The starting design was a 71-residue minibinder modelled against a bacterial HEPN domain-containing protein.

Target sequence: MSQTEIRALLEKAKASLAAAQTLLREGYDDFAASRGYYAMFYVAEALLLALGHSYSKHAAVIAAFGREYAKTGVLDPKFHRLLLDAYRIRNVGDYEIGTPVPKEKAEDICHWAAEFIQAAETYLSKKSSSE

Starting design: SGRKSAALPLAARYKAQDYLDERRDRRRDGESTEDEERAIRERVIAHVVRAARQNGIDPDAIERFLRRRMR

In silico complex, binder last:
């Protein structure tokens, strides 16, 4: 049951990244950055759900991921920093009218999301086979 | 071109989804007012409609889609 929900979140992450890459190719950099952030956000939710945790607020998810996965070294601590960076960039692009997200930042977020998805899938695969 | 047309409706669909998901969460937490929800909705719509205008996509059609979906 919880494995089905975890897989669904990872599929949402992959779908979001694919959409972000399409948006980036078509020059919709603000929307690509936002969608790339959501790809990373769904990965964090999936990892927390694997610990039996869920949160309603973006900041709570990011903080809990940092505490449970980054500070502990279970995953590379860089992913907490990258998730925070993506969150801040998405907030600027979505809520600060007239402040465009640079294409290079949208590209970075898409690369961070791809790496984060891979790291989470690798971790969750090893965890299930070791049990 | 057709590629640009397909990409912006995709962005609009995701923006509507994100808005509804976050609104549901704020309501569950008791942290949402009608005025705040309306302000966020109008900001999201304005952002996507501006992108439609800048890219030669019918802004009225995009706005109608978003208003229906984000009701």
């Amino acid at each position: 049951m919880s494995q089905t929900e975890i897989r669904a979140l990872l599929e949402k992450a992959k779908a979001s990244l694919a959409a972000a890459q399409t948006l980036l190719r078509e020059g919709y950099d603000d929307f690509a950055a936002s969608r790339g952030y959501y790809a990373m956000f769904y990965v964090a939710e999936a990892l927390l759900l694997a610990l039996g945790h869920s949160y309603s607020k973006h900041a709570a998810v990011i903080a809990a991921f940092g505490r449970e996965y980054a500070k502990t070294g279970v995953l590379d601590p860089k992913f907490h920093r990258l998730l925070l960076d993506a969150y801040r960039i998405r907030n600027v692009g979505d809520y600060e009218i007239g402040t465009p997200v640079p294409k290079e930042k949208a590209e970075d977020i898409c690369h961070w999301a791809a790496e984060f998805i891979q790291a989470a899938e690798t971790y969750l695969s090893k965890k299930s086979s070791s049990e | 071109s057709g590629r640009k047309s397909a990409a912006l409706p995709l962005a609009a669909r995701y923006k509507a989804q994100d808005y509804l998901d976050e609104r549901r969460d704020r309501r569950r937490d008791g942290e949402s007012t009608e005025d705040e929800e309306r302000a966020i909705r109008e900001r999201v719509i304005a952002h996507v409609v501006r992108a439609a205008r800048q890219n030669g996509i019918d802004p009225d059609a995009i706005e109608r889609f978003l208003r229906r979906r984000m009701r």

The binder's first helix lay along the target, meeting target L23, Y28 and F31 with its early turns and target R35, Y38 and H58 further along. The following loop reached target K57, and the second helix touched target Y28, F31 and Y95. All structures and binding outcomes here were computed, and none was measured. Every edit was to the binder.

## Candidate 1

Y14D replaced a first-helix ring lying against target A19 and R35, and V48I changed a second-helix contact with target F31. Relative to the working design, predicted binding deteriorated sharply. D14 formed a salt bridge with target R35 but left A19, while I48 kept its contact. The charge pair may have been a poor substitute for the ring's packing.

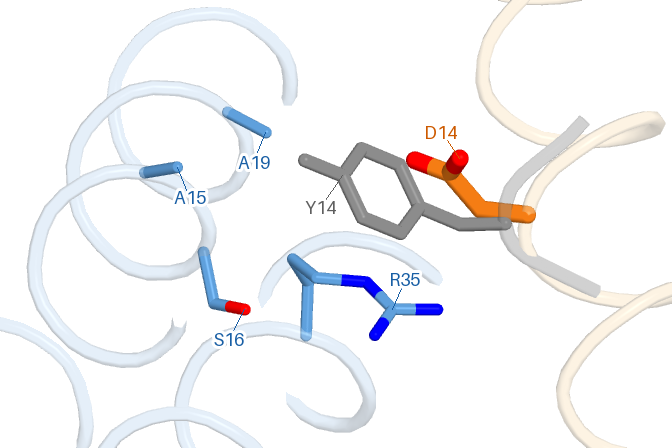
Y14D near target A19 and R35, with the old side chain gray, the new one orange and target residues blue. Each close-up shows one of several predicted models, with close polar atoms joined by dashes; the text counts only contacts that most of the models share.

## Candidate 2

Y14R changed the same ring, E31W replaced the loop's salt bridge to target K57, and R50K altered a residue grazing target I97. For this trio, predicted binding was far lower. No reliable pose emerged, so any explanation was tentative, though R14 could have been repelled by target R35.

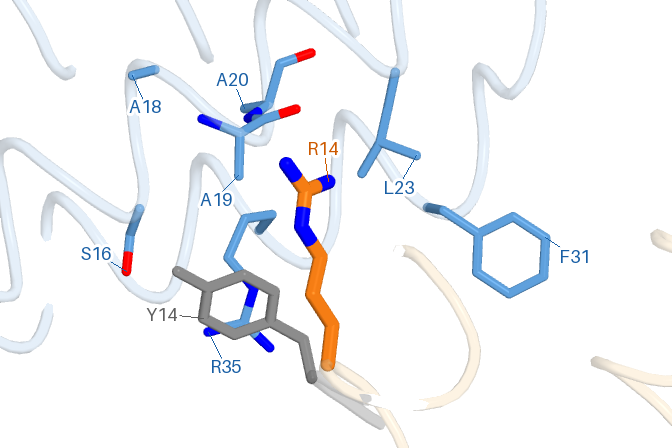
Y14R near target A19 and R35, with the variant overlaid on the earlier pose.

## Candidate 3

Y14F removed the ring's hydroxyl, D25R changed a contact with target S56, and H47R one with target F31. The modelled interaction suffered. F14 kept the ring's contacts, R25 bridged to target E45, and R47 left target F31 for G93 and D94. The new salt bridges may not have repaid the lost packing on that ring.

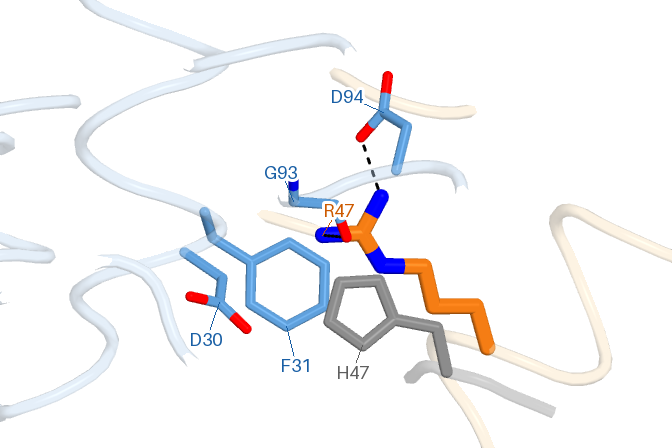
H47R among target D30, F31, G93 and D94.

## Candidate 4

A7K enlarged a residue tucked against target E26 and Y28, R43E changed a contact with target Y95, and V48I returned beside target F31. This form was predicted to perform far worse than the working design. Binder K7 and K4 both lost contact with target Y28, and E43 only brushed Y95. Loosening around these two target tyrosines was a plausible cause.

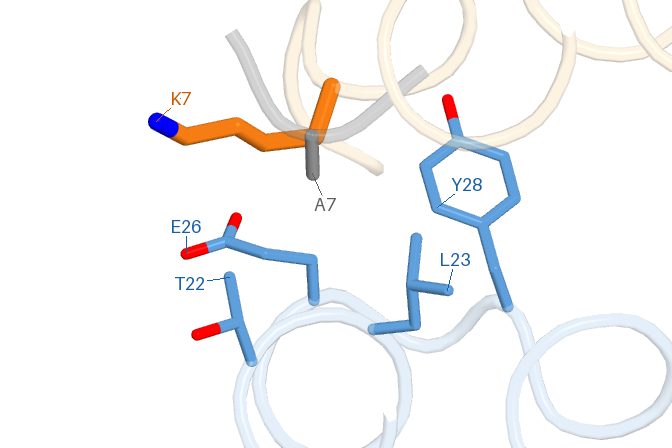
A7K beside target E26 and Y28.

## Candidate 5

K15Y replaced a lysine touching target F31, S34 and D94. D29N and E31D altered a hydrogen bond to target S56 and the salt bridge to target K57. Given these edits, the variant was expected to fall far short of the working design. All three still reached their partners, but the salt bridges to target D94 and K57 were gone, which may have contributed.

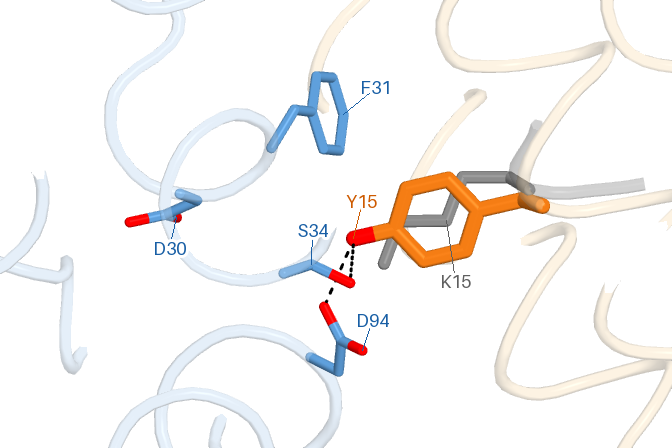
K15Y near target F31, S34 and D94.

## Candidate 6

E22K reversed a charge that engaged target Y38, H58 and R90. V48F and N55T changed contacts with target F31 and Y28, respectively. Computed binding deteriorated greatly. The pose shifted, K22 turned toward target D94, and binder positions 4, 7, 8 and 55 lost target Y28. Either the charge reversal or the bulk of F48 could have displaced the binder.

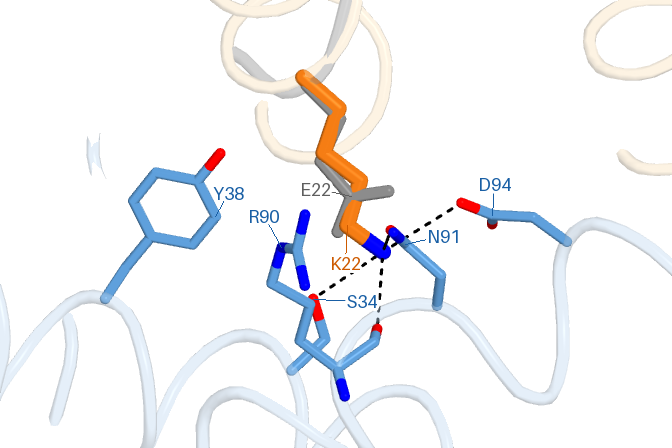
E22K near target Y38, R90 and D94, with the old binder overlaid on the new pose.

## Candidate 7

L10E put a charge where leucine met target A19, K15I replaced the lysine at target F31, S34 and D94, and R50E changed the faint contact with target I97. Predicted binding was lower. In a shifted pose, E10 met target T22 and I15 joined target L23, Y28 and F31. The added nonpolar packing apparently did not make up for the polar bonds lost.

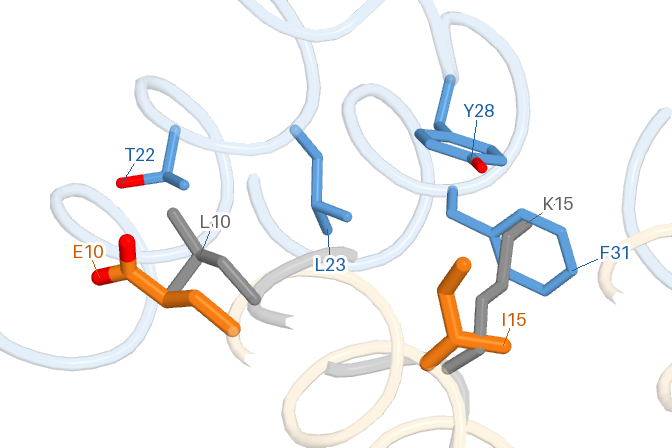
K15I and L10E near target T22, L23, Y28 and F31, with the old binder overlaid on the new pose.

## Candidate 8

A11E changed an alanine nestled against target L23 and F31, Y14E the ring on target A19 and R35, and Q17A a residue skimming target Y42. The predicted interaction suffered badly, and the binder could not be placed with confidence. Burying carboxylates on a largely nonpolar surface would be costly, since they must shed their bound water.

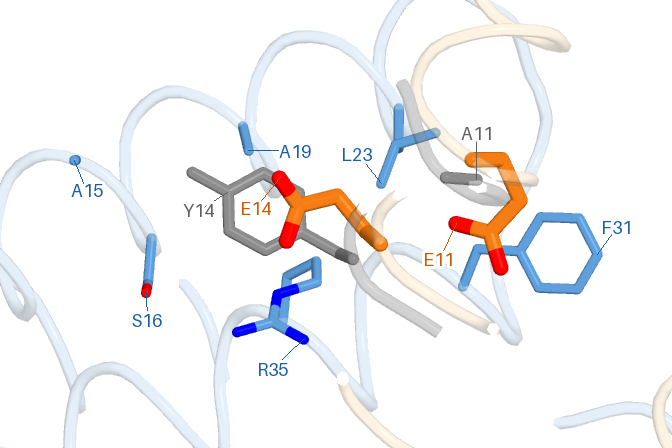
A11E and Y14E near target A19, L23, F31 and R35.

## Candidate 9

E22R replaced the acid at target Y38, H58 and R90, while D25E and D29S changed two contacts with target S56. This form performed far worse than the working design in the modelling. R22 paired with target D94 but sat close to the like-charged R90, a probable penalty. E25 moved to target K57 and H58, and S29 lost its hydrogen bond.

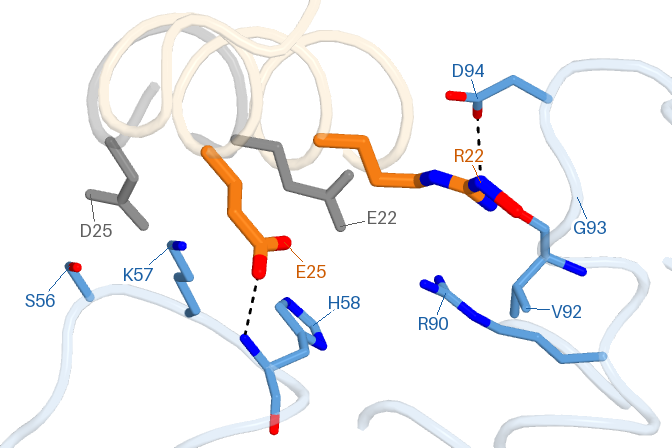
E22R and D25E near target K57, H58, R90 and D94.

## Candidate 10

K15E reversed the charge beside target F31, S34 and D94, and Y19F changed a residue with no lasting target contact. The variant was expected to roughly equal the working design, which was retained. E15 stayed on target F31 and bridged to R35, but lay near the acidic D94. Attraction and repulsion may have cancelled.

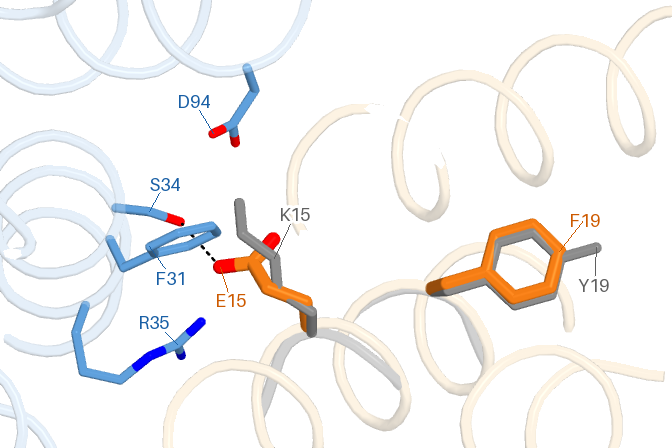
K15E and Y19F, with target F31, S34, R35 and D94.

## Candidate 11

D18E lengthened the acid at target R35 and Y38, E22Y replaced the one at target Y38, H58 and R90, and N55I changed a contact with target Y28. Predicted binding deteriorated steeply. I55 kept its contact and E18 its salt bridge, although E18 approached target D94. Y22 held nothing steadily, and the loss of that polar network probably mattered.

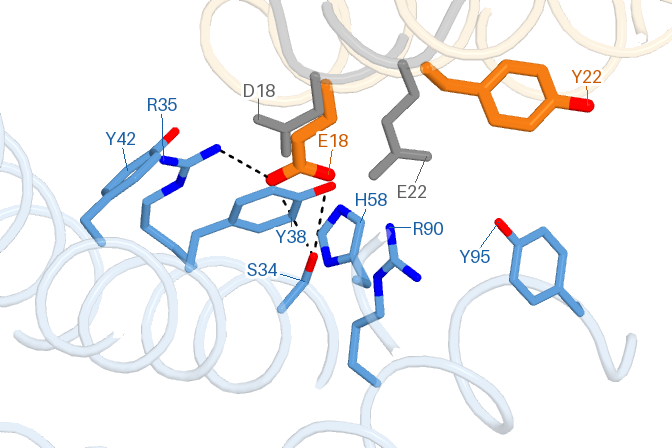
D18E and E22Y near target R35, Y38, H58 and R90.

## Candidate 12

L10K replaced the leucine on target A19, and A51T enlarged a second-helix contact with target F31. For this pair, computed binding was lower. T51 reached both target Y28 and F31, but K10 came away from the target. The lost nonpolar contact may have outweighed the gain.

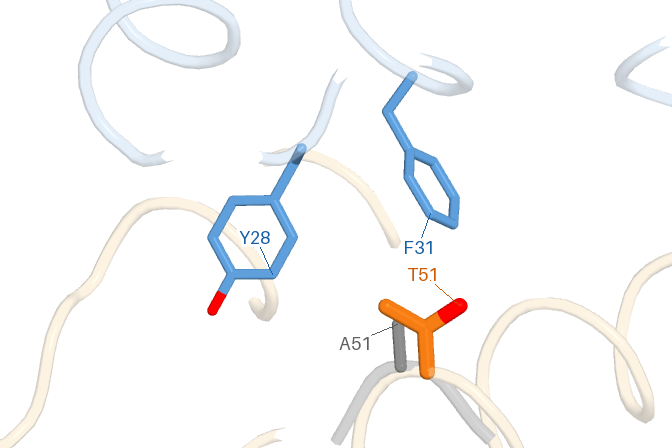
A51T against target Y28 and F31.

## Candidate 13

K15E returned at target F31, S34 and D94, with D25N at target S56 and R26A at a position lacking steady contact. The predicted interaction benefited, and this became the working design. E15 lay against target F31, N25 still met target S56, and A26 stayed free. The contacts did not explain the gain. Since K15E had been neutral alongside Y19F, the other two edits may have contributed.

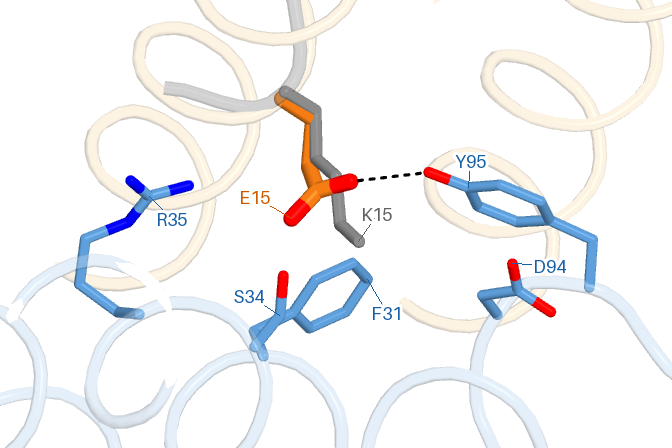
K15E near target F31, S34, R35 and D94.

## Candidate 14

L8S shrank a leucine resting on target Y28, and D29E lengthened the acid hydrogen-bonded to target S56. This form was predicted to perform far worse than the working design. S8 traded packing for a hydrogen bond to target Y28, while E29 touched S56 without bonding. Both sites plausibly suited the original side chains better.

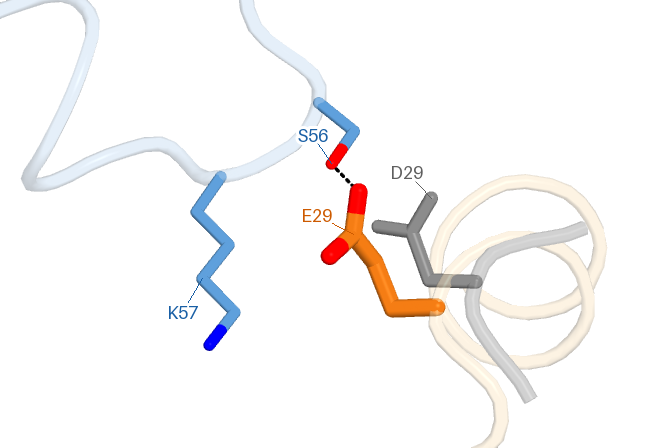
D29E beside target S56 and K57.

## Candidate 15

S5A and P9L changed two early first-helix residues, neither in steady contact with the target. The variant was expected to surpass the working design, and both edits were carried forward. A5 only grazed target Y28 and L9 stayed clear, while binder A51 gained contact with target Y28. Alanine and leucine favor helices more than serine and proline do, so a steadier helix was a reasonable explanation.

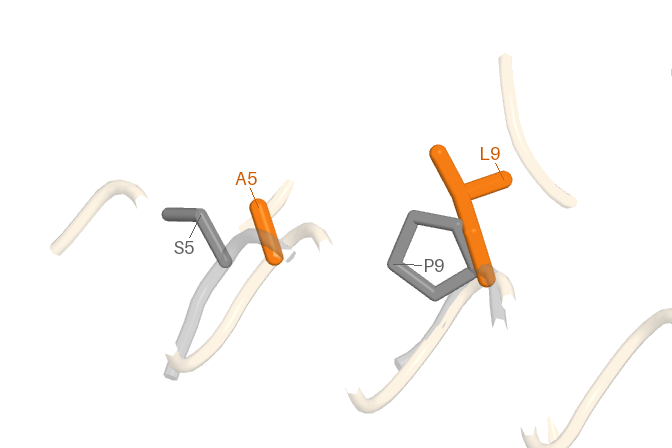
S5A and P9L, with no target residue near enough to draw.

## Candidate 16

E15D shortened a glutamate that by now touched target F31, S34 and R35, and D29P replaced the hydrogen-bond partner of target S56. Modelled binding deteriorated markedly. D15 kept only the salt bridge to target R35, and P29 had no stable contact. Aspartate seemed too short to span the site, and proline may also have disturbed the helix end.

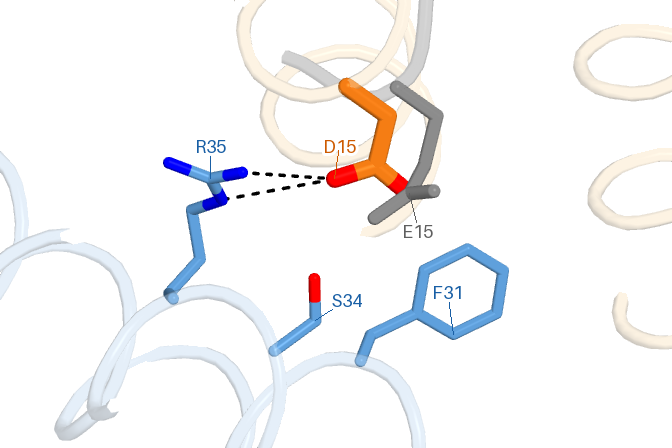
E15D near target F31, S34 and R35.

## Candidate 17

R3K changed a residue then only brushing target E26, E15W the glutamate at target F31, S34 and R35, and R43P the contact with target Y95. Predicted binding was much lower. K3 changed little, W15 packed broadly without the polar bonds, and P43 lost its contact. Those losses, or proline straining the second helix, could have been responsible.

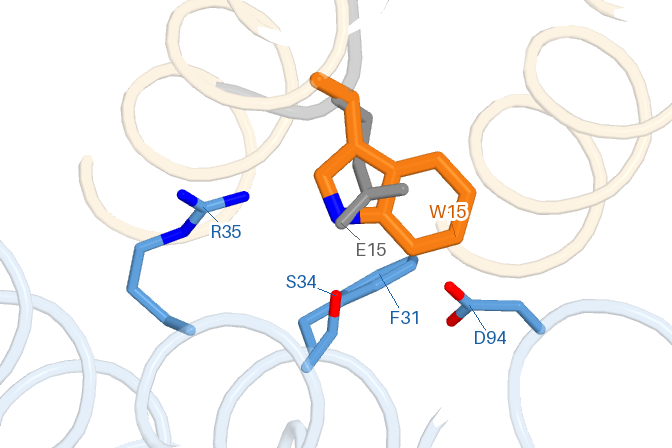
E15W among target F31, S34, R35 and D94.

## Candidate 18

K4Y replaced a lysine bonded to target E26 and Y28, L10M the leucine on target A19 and T22, and H47R the histidine on target D30 and F31. The computed interaction suffered. Y4 lost the hydrogen bond to target E26, while M10 added target L23. R47 kept target F31 this time but exchanged D30 for G93 and D94. Again, its salt bridge apparently could not offset the other changes.

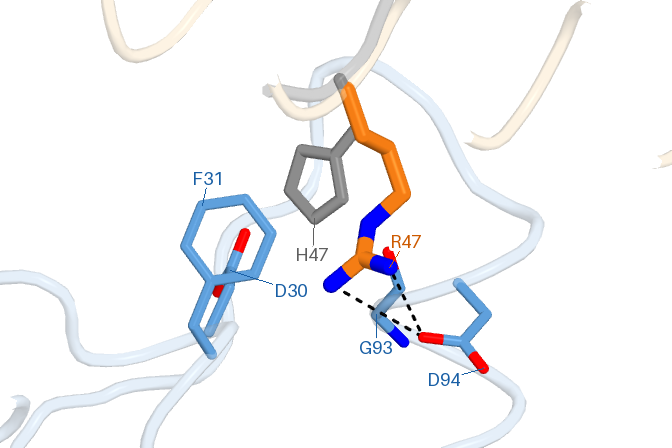
H47R near target D30, F31, G93 and D94.

## Candidate 19

A7F enlarged the alanine at target E26 and Y28, L10W the leucine at target A19 and T22, and N25Q the asparagine at target S56. This form was predicted to perform worse than the working design. Q25 kept its contact and both rings touched more of the target, but binder A51 lost target Y28. The added bulk may have altered how the helices seated.

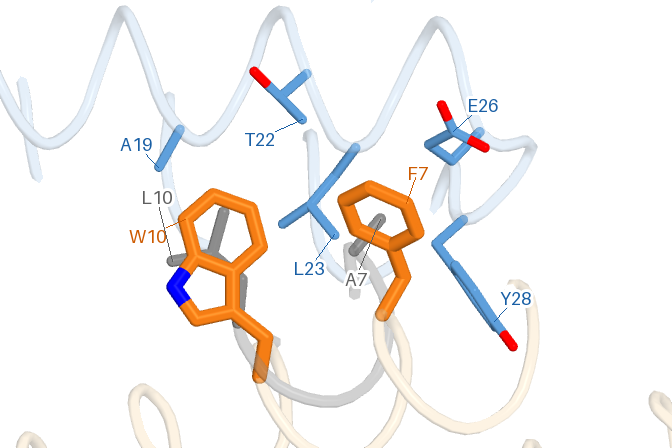
A7F and L10W near target A19, T22, L23, E26 and Y28.

## The final design and what the target favored

Candidate 15 was the best overall, carrying S5A, P9L, K15E, D25N and R26A. Its predicted binding was far better than the start's, with a confidently modelled interface.

Final design: SGRKAAALLLAARYEAQDYLDERRNARRDGESTEDEERAIRERVIAHVVRAARQNGIDPDAIERFLRRRMR

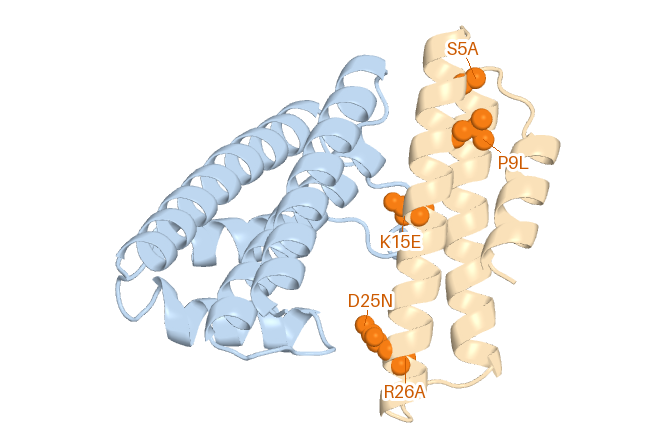
The final complex, with the target pale blue, the binder pale orange and the changed side chains as orange spheres.

Edits always came in groups, so preferences at single positions remained inferences. The predictions favored compact, mostly nonpolar packing on target A19, L23, Y28 and F31, supplied by binder A7, L8, L10, A11, Y14, H47, V48 and A51. Candidates that added charge or bulk at these positions all fared worse.

Along the polar stretch, the predictions favored binder D18 at target R35, E22 at target Y38 and H58, D29 at target S56, and E31 at target K57. Position 15 appeared to suit a long, charged side chain, glutamate or lysine, able to lie on target F31 while reaching a polar partner. Helix-friendly residues at positions 5 and 9 were favored despite making little contact. The predictions argued against positive charge at position 22, proline in place of helical contact residues, and giving up close packing for a new salt bridge.